# Substitutions in a minibinder against POP5

The target was ribonuclease P/MRP protein subunit POP5 from Polyphaga: MVRYKNRYIVLEVNSNTSSNSIDYTPLKLTDSALNHSLHVKMQQLHGDFGIAAIRAGLYVKYINELTKVAVIKCRHGPHTLITSVIPFITHIESHNVSCNILYVGATLRKCFSFIKLHQERKCDEFCAHIDSEEAKQLRAVLLNFEKLLNVVVN

The starting binder had 64 residues: SRAARREARLMEIGRAAFDAAMQFDDDDEDGALAALERWRRENGLEEEAELFEIAEKFIRFLFQ

Predicted starting complex, target first:
């Protein structure tokens, strides 16, 4: 019996703060804040129809505050409404943000395989231009499986 | 420190769980769990029950 087909959307949230003071604090990104921003934008762009279409099956499955990557579960079909609104999200709570869809997959396994490769590419790119001690620190932040495991530790 | 060693061990076990999950088809969660258990025995980690409970939850999460 085929039940629901799901889609998982991998997105990256970048902070667009204009302050010149360096803020090393990770962008605070919670399930409720992301979900709220999705619903606000869905209402604005697709009205009550959009809200009704995504009402069931929409869940935030993963957030990494350090890498700014999140994964959203939604039903196949309505997921196209969600992908249509994500690029237009400009605020999550009080933060100015830019949201980029990195990958859409049928399973969490494929999403996390993508995330691992994405983070490895970023590490290789950034580490090519810094000394070896800074590279070790950056790899620890970008390839930190500990944050991946925190999804299930709690 | 002991906390640092536990964290390093959890990371090692988590990587093994991730690798196990990637080796099997979407419908073969049990295969991945069995592979993790085999890895556990091969590496002499039978006493790390708490960490392997986390790793098993991680595999189940990935198969959603």
């Amino acid at each position: 019996m085929v039940r629901y087909k799901n889609r998982y959307i991998v997105l990256e949230v970048n902070s667009n703060t204009s302050s010149n003071s360096i803020d090393y604090t990770p962008l605070k990104l919670t399930d409720s804040a992301l979900n709220h921003s999705l619903h606000v934008k869905m209402q604005q762009l697709h009205g009550d129809f959009g809200i009704a279409a995504i009402r069931a099956g929409l869940y935030v499955k993963y957030i990494n505050e350090l890498t700014k990557v999140a994964v959203i579960k939604c039903r196949h079909g309505p997921h196209t409404l969600i992908t249509s609104v994500i690029p237009f999200i400009t605020h999550i709570e009080s933060h100015n943000v830019s949201c980029n869809i990195l990958y859409v997959g049928a399973t969490l396994r494929k999403c996390f395989s993508f995330i691992k490769l994405h983070q490895e590419r970023k590490c290789d790119e950034f580490c090519a231009h810094i000394d070896s001690e800074e590279a070790k620190q950056l790899r620890a932040v970008l390839l930190n499986f500990e944050k991946l495991l925190n999804v299930v530790v709690n | 420190s002991r906390a640092a060693r536990r964290e390093a061990r959890l990371m090692e076990i988590g990587r093994a769980a991730f690798d196990a999950a990637m080796q099997f088809d979407d419908d073969d969660e049990d295969g991945a769990l069995a592979a993790l258990e085999r890895w556990r025995r091969e590496n002499g980690l039978e006493e790390e029950a708490e960490l392997f409970e986390i790793a098993e939850k991680f595999i189940r999460f990935l198969f959603q």

The site was mostly helical. One target stretch supplied hydrophobic L108 and F112 and basic R109, K110 and K116. Another supplied F145, L148, L149, V151, V152 and V153 beside acidic E146, while target Y8, K61 and K73 lay on strands. The binder faced this surface with helices 1 and 3, the loop after helix 1, and its C-terminus.

All structures and outcomes here were computed, and none was verified by measurement. Each candidate was compared with its parent sequence, the best design up to that point. Substitutions always refer to the binder.

## M22->G/K57->I/Q64->Y

M22 in helix 1 rested on target R109, K57 in helix 3 met target V152, and terminal Q64 touched target L108 while hydrogen-bonding to target K61. Introducing M22->G/K57->I/Q64->Y sharply lowered predicted affinity. No reliable binding arrangement emerged, and the loss could not be assigned to one substitution.

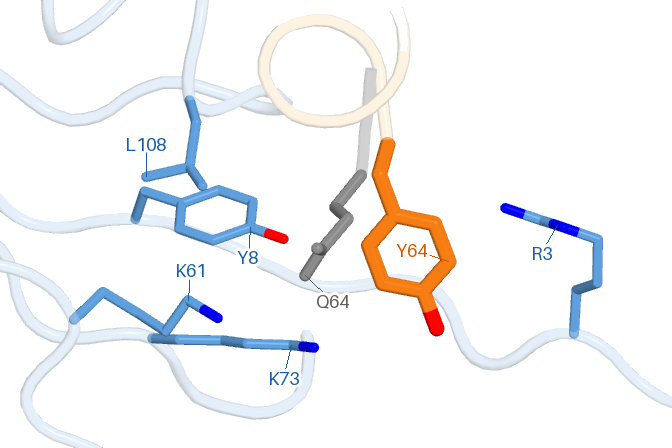
Q64->Y, with the old side chain gray, the new one orange, and target R3, Y8, K61, K73 and L108 blue. The close-ups each come from a single predicted structure, whose polar contacts are dashed; the description keeps to bonds found in a majority of the models.

## F63->L

F63 in helix 3 lay against target R109. Per the model, F63->L probably impaired recognition severely. The binder could not be placed with confidence, perhaps because leucine lacks the flat aromatic face that suits arginine.

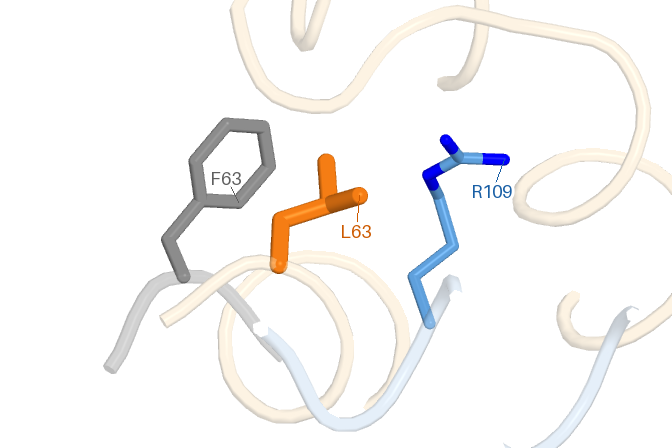
F63->L beside target R109.

## F63->Y

The same ring against target R109 next received a hydroxyl. F63->Y hardly moved predicted binding, and the parent sequence stayed. Tyrosine kept the contact, consistent with a need for an aromatic ring, although binder A21 lost its backbone hydrogen bond to that arginine.

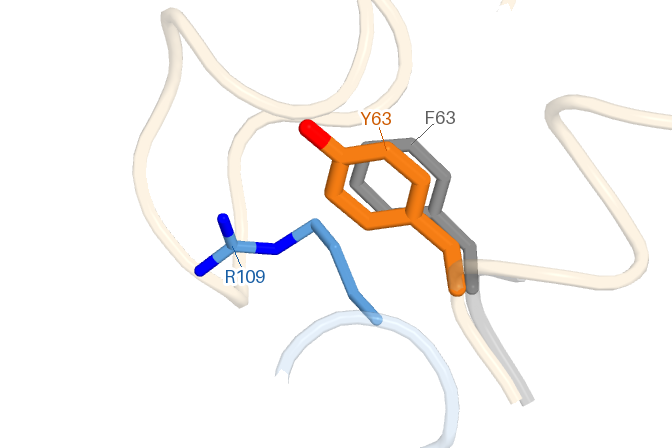
F63->Y beside target R109.

## Q64->L

This candidate changed only the glutamine touching target K61 and L108. Modelled binding strength for Q64->L seemed far lower than for the parent sequence. No dependable complex resulted, possibly because leucine's side chain cannot hydrogen-bond to the lysine.

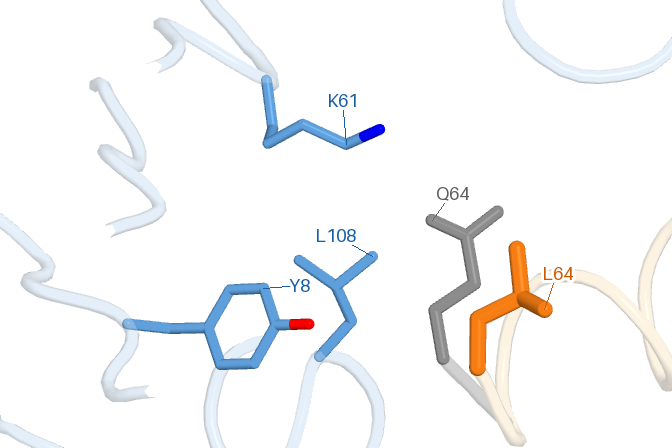
Q64->L near target Y8, K61 and L108.

## G14->L

G14 in helix 1 only grazed target L149. The G14->L mutant was expected to bind less avidly than the parent sequence. Leucine reached target L149, but binder F58 lost its contact there, suggesting that the added bulk displaced existing packing.

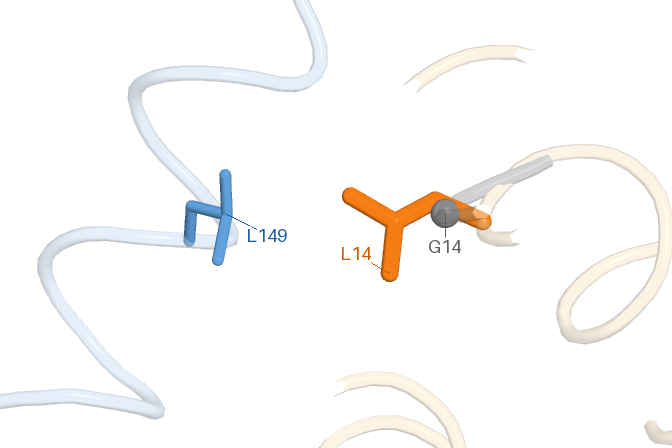
G14->L beside target L149.

## R15->W

R15 in helix 1 leaned on target F145. Swapping in R15->W gave a stronger predicted binder, which became the parent sequence. Tryptophan contacted both F145 and K116 on the target. Its broad ring may have helped, as may removing a positive charge near that lysine.

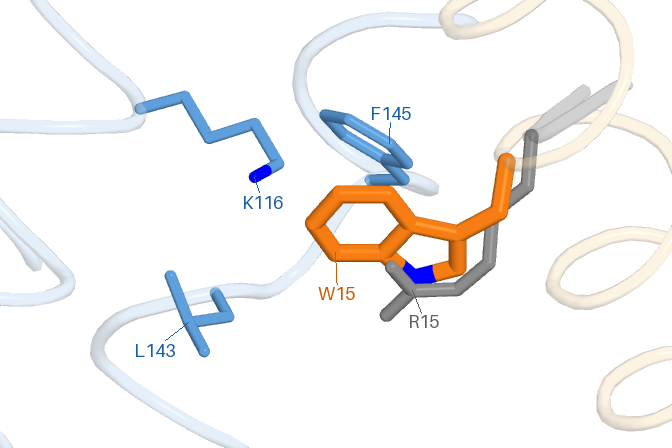
R15->W near target K116, L143 and F145.

## E7->H/W15->E/F18->Y

Along helix 1, E7 sat near the like-charged target E146, W15 touched target K116 and F145, and F18 touched those two plus target F112. Introducing E7->H/W15->E/F18->Y raised predicted affinity, and all three were carried forward.

H7 settled against target E146, E15 against target F145, and Y18 against target F145 and L148. Binder M11 traded target F145 for L149. Relief of charge repulsion at position 7 was a plausible contributor, but no candidate isolated it. Tryptophan at 15 was evidently dispensable in this combination.

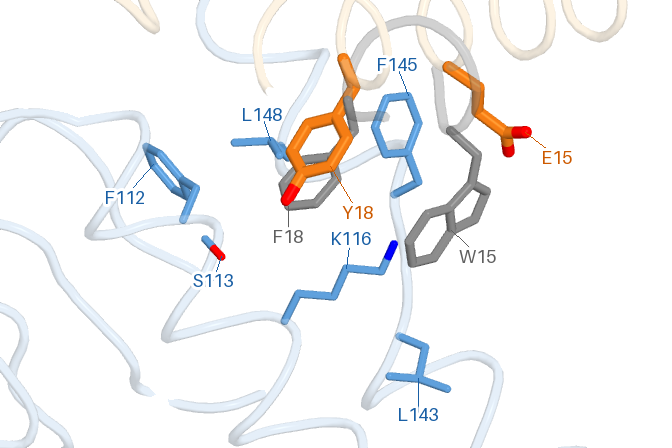
F18->Y and W15->E among target F112, S113, K116, L143, F145 and L148.

## F24->L

Loop residue F24 hydrogen-bonded to target R109 through its backbone. According to the model, F24->L probably weakened recognition greatly. That bond survived, while binder D26 lost its packing against target T107 and binder I54 gained contact with target V153. These small shifts hardly explained the drop, though the ring may have supported the loop's shape.

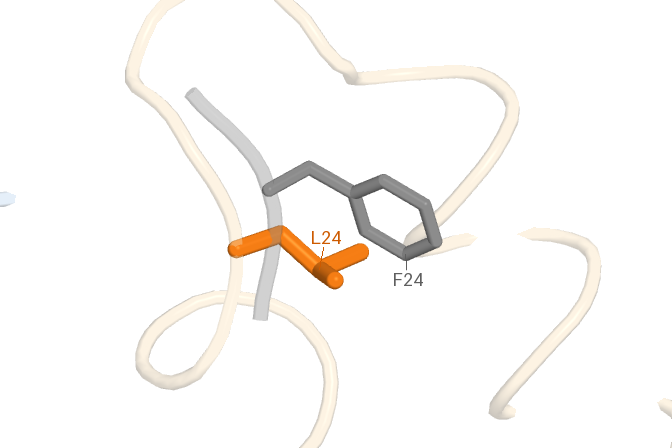
F24->L, with no target residue close enough to draw.

## Y18->Q/F58->M/Q64->N

Y18 touched target F145 and L148, F58 in helix 3 covered both plus target L149 and V152, and Q64 bonded to target K61 and L108. Y18->Q/F58->M/Q64->N badly impaired computed binding.

Q18 merely brushed target F112, M58 lacked the contact with target F145, and N64 made backbone hydrogen bonds to target Y8 and K73 instead. Despite some new packing elsewhere, binder D26 lost its salt bridge to target K110, and binder L62 its backbone bond to target R109. Removing two rings and shortening the terminal side chain could all have contributed.

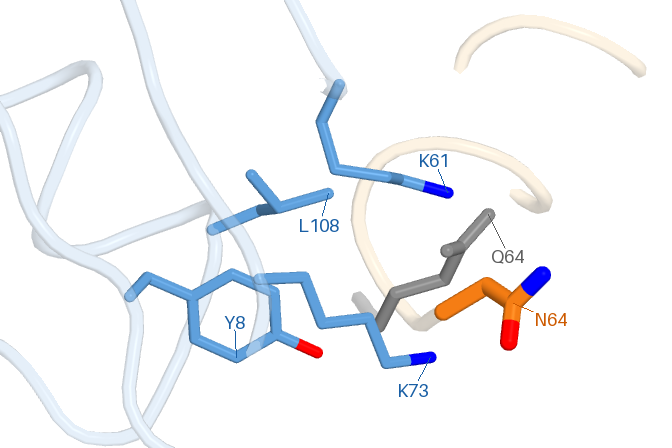
Q64->N near target Y8, K61, K73 and L108.

## F61->V

Binder F61 in helix 3 nestled among target L108, F112, V151 and V152. Predicted binding strength for F61->V appeared far below that of the parent sequence. The model found no convincing placement. Valine was probably too short to bridge the two hydrophobic stretches.

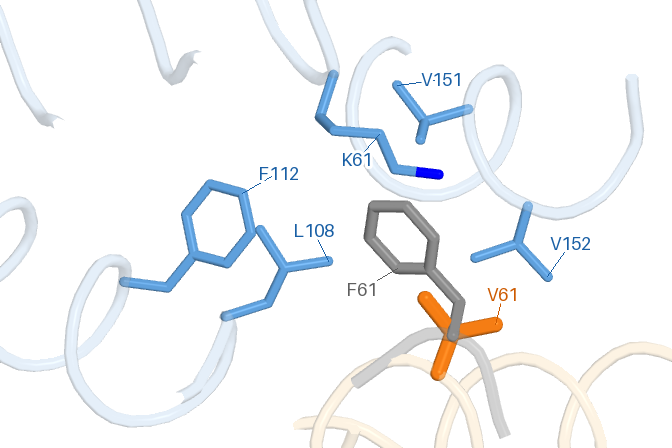
F61->V among target K61, L108, F112, V151 and V152.

## D25->M/F61->Y/L62->G

Loop residue D25 skimmed target R109, F61 occupied the hydrophobic patch, and L62 in helix 3 shared a backbone hydrogen bond with target R109. The D25->M/F61->Y/L62->G mutant was expected to bind far less avidly. Its position on the target was uncertain. A buried hydroxyl or a helix loosened by glycine might have been responsible, but the effects could not be separated.

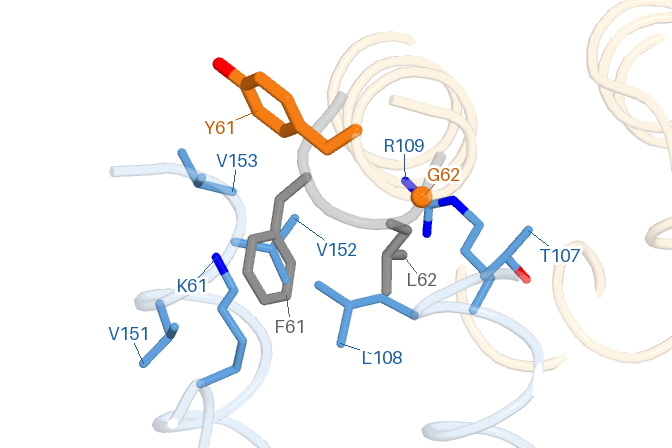
F61->Y and L62->G near target K61, T107, L108, R109 and V151 to V153.

## A21->W

A21 in helix 1 offered a backbone hydrogen bond to target R109. Swapping in A21->W left a much weaker predicted binder. There was no trustworthy complex to inspect, but tryptophan plausibly crowded the arginine.

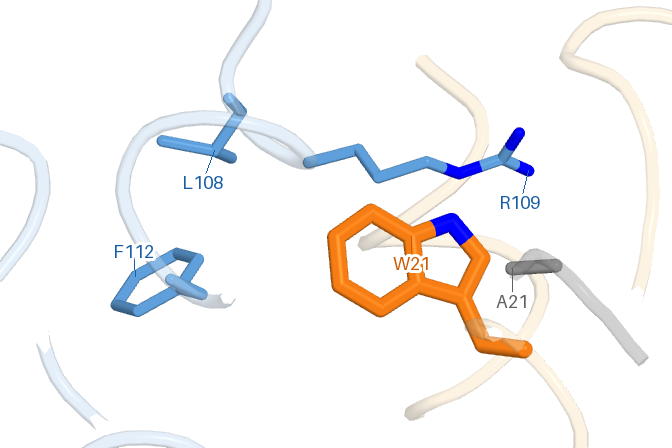
A21->W near target L108, R109 and F112.

## D28->Q

Loop residue D28 had no persistent contact with the target. Introducing D28->Q raised predicted affinity, and this candidate became the parent sequence. Glutamine made no lasting contact either, but binder D26 gained a hydrogen bond to target T107. The benefit was probably indirect, perhaps from easing repulsion within the acidic loop.

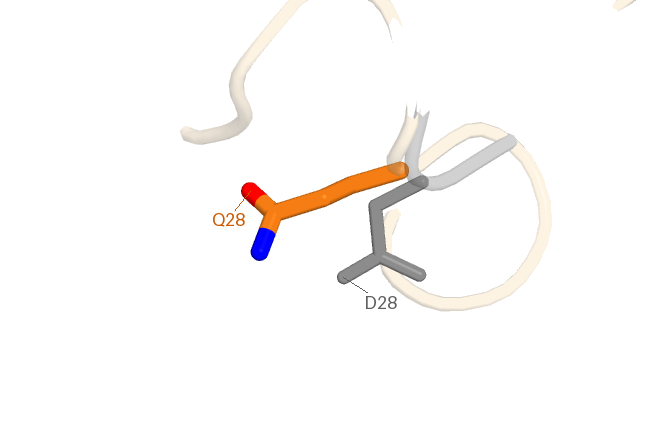
D28->Q, with no target residue near enough to show.

## A21->I/D25->S/I54->E

A21 bonded to target R109, D25 lightly touched it, and I54 in helix 3 grazed target V152 and V153. Per the model, A21->I/D25->S/I54->E probably impaired recognition heavily.

I21 kept the backbone bond and pressed against the arginine, S25 stayed marginal, and E54 met target F145. The binder shifted: E15 gained a salt bridge to target K116, but H7 and M11 left target E146, and M11 also left target L149. Bulk at 21 or charge at 54 may have forced the move.

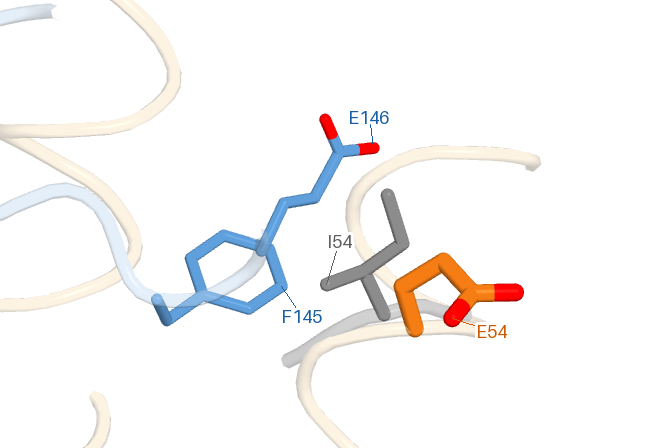
I54->E near target F145 and E146, with the old binder laid onto the new pose.

## A21->E

Here the alanine bonded to target R109 was replaced alone. A21->E greatly impaired predicted binding. No well-defined complex appeared, despite the complementary charge. Together with the tryptophan and isoleucine candidates, this suggested that position 21 had little spare room.

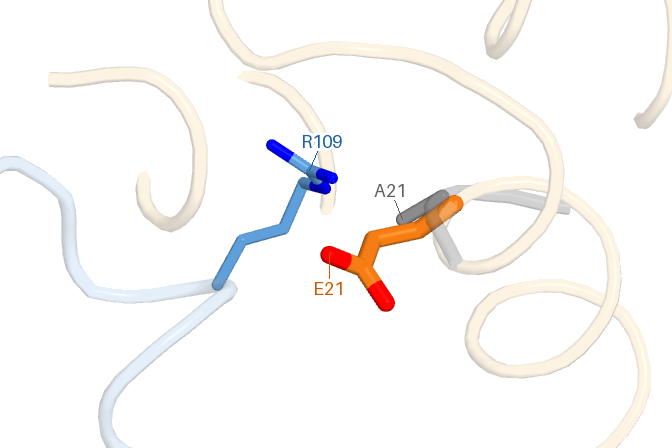
A21->E beside target R109, with the variant laid onto the earlier design's pose.

## F61->I

Binder F61 still contacted target L108, F112, V151 and V152. Computed binding strength for F61->I seemed much lower than for the parent sequence. As with valine, the placement was unreliable, suggesting that a beta-branched hydrophobic side chain could not replace the ring's reach and shape.

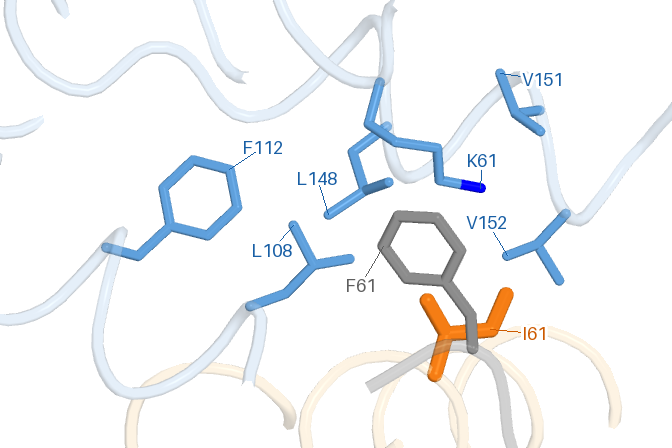
F61->I among target K61, L108, F112, L148, V151 and V152.

## M22->V

M22 lay along target R109. The M22->V mutant was predicted to bind far less avidly than the parent sequence. Valine only brushed target S113. Binder Y18 gained a hydrogen bond to that serine but left target L148, and binder D26 lost its hydrogen bond to target T107. Methionine's length was probably needed to reach the arginine, consistent with the earlier candidate containing G22.

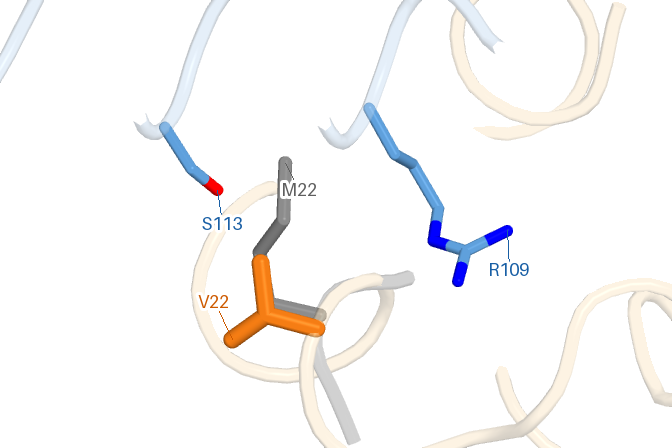
M22->V near target R109 and S113.

## E7->H/R15->E/F18->Y/D28->Q

The best design overall was the D28->Q candidate, which carried these four substitutions and was predicted to bind far better than the start, with a confidently modelled interface.

Its sequence was: SRAARRHARLMEIGEAAYDAAMQFDDDQEDGALAALERWRRENGLEEEAELFEIAEKFIRFLFQ

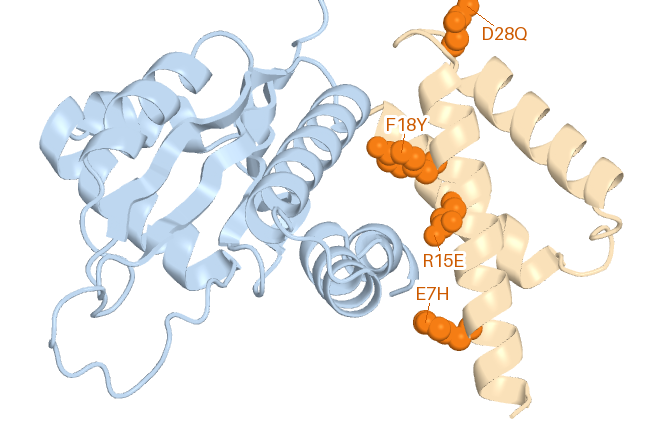
The final complex, with the target pale blue, the binder pale orange, and the side chains from E7->H/R15->E/F18->Y/D28->Q as orange spheres.

## What POP5 wanted from a binder

The predictions favored aromatic side chains over the target's hydrophobic helices: phenylalanine at binder position 61 most clearly, with F58 and Y18 alongside and L10 and M11 against target L149. Around target R109, they favored a small residue at 21, a long flexible one at 22 and an aromatic ring at 63. Backbone hydrogen bonds from binder positions 21, 24 and 62 and a salt bridge from D26 completed that enclosure.

At the edges, the predictions favored keeping binder F24 in the loop and Q64 against target K61, with neutral glutamine at 28. Less certainly, they favored avoiding like charges near target E146 and K116. The changes to avoid were added bulk at binder positions 14 and 21, shortening at 22, leucine at 64, and aliphatic replacements for the rings at 24, 61 and 63.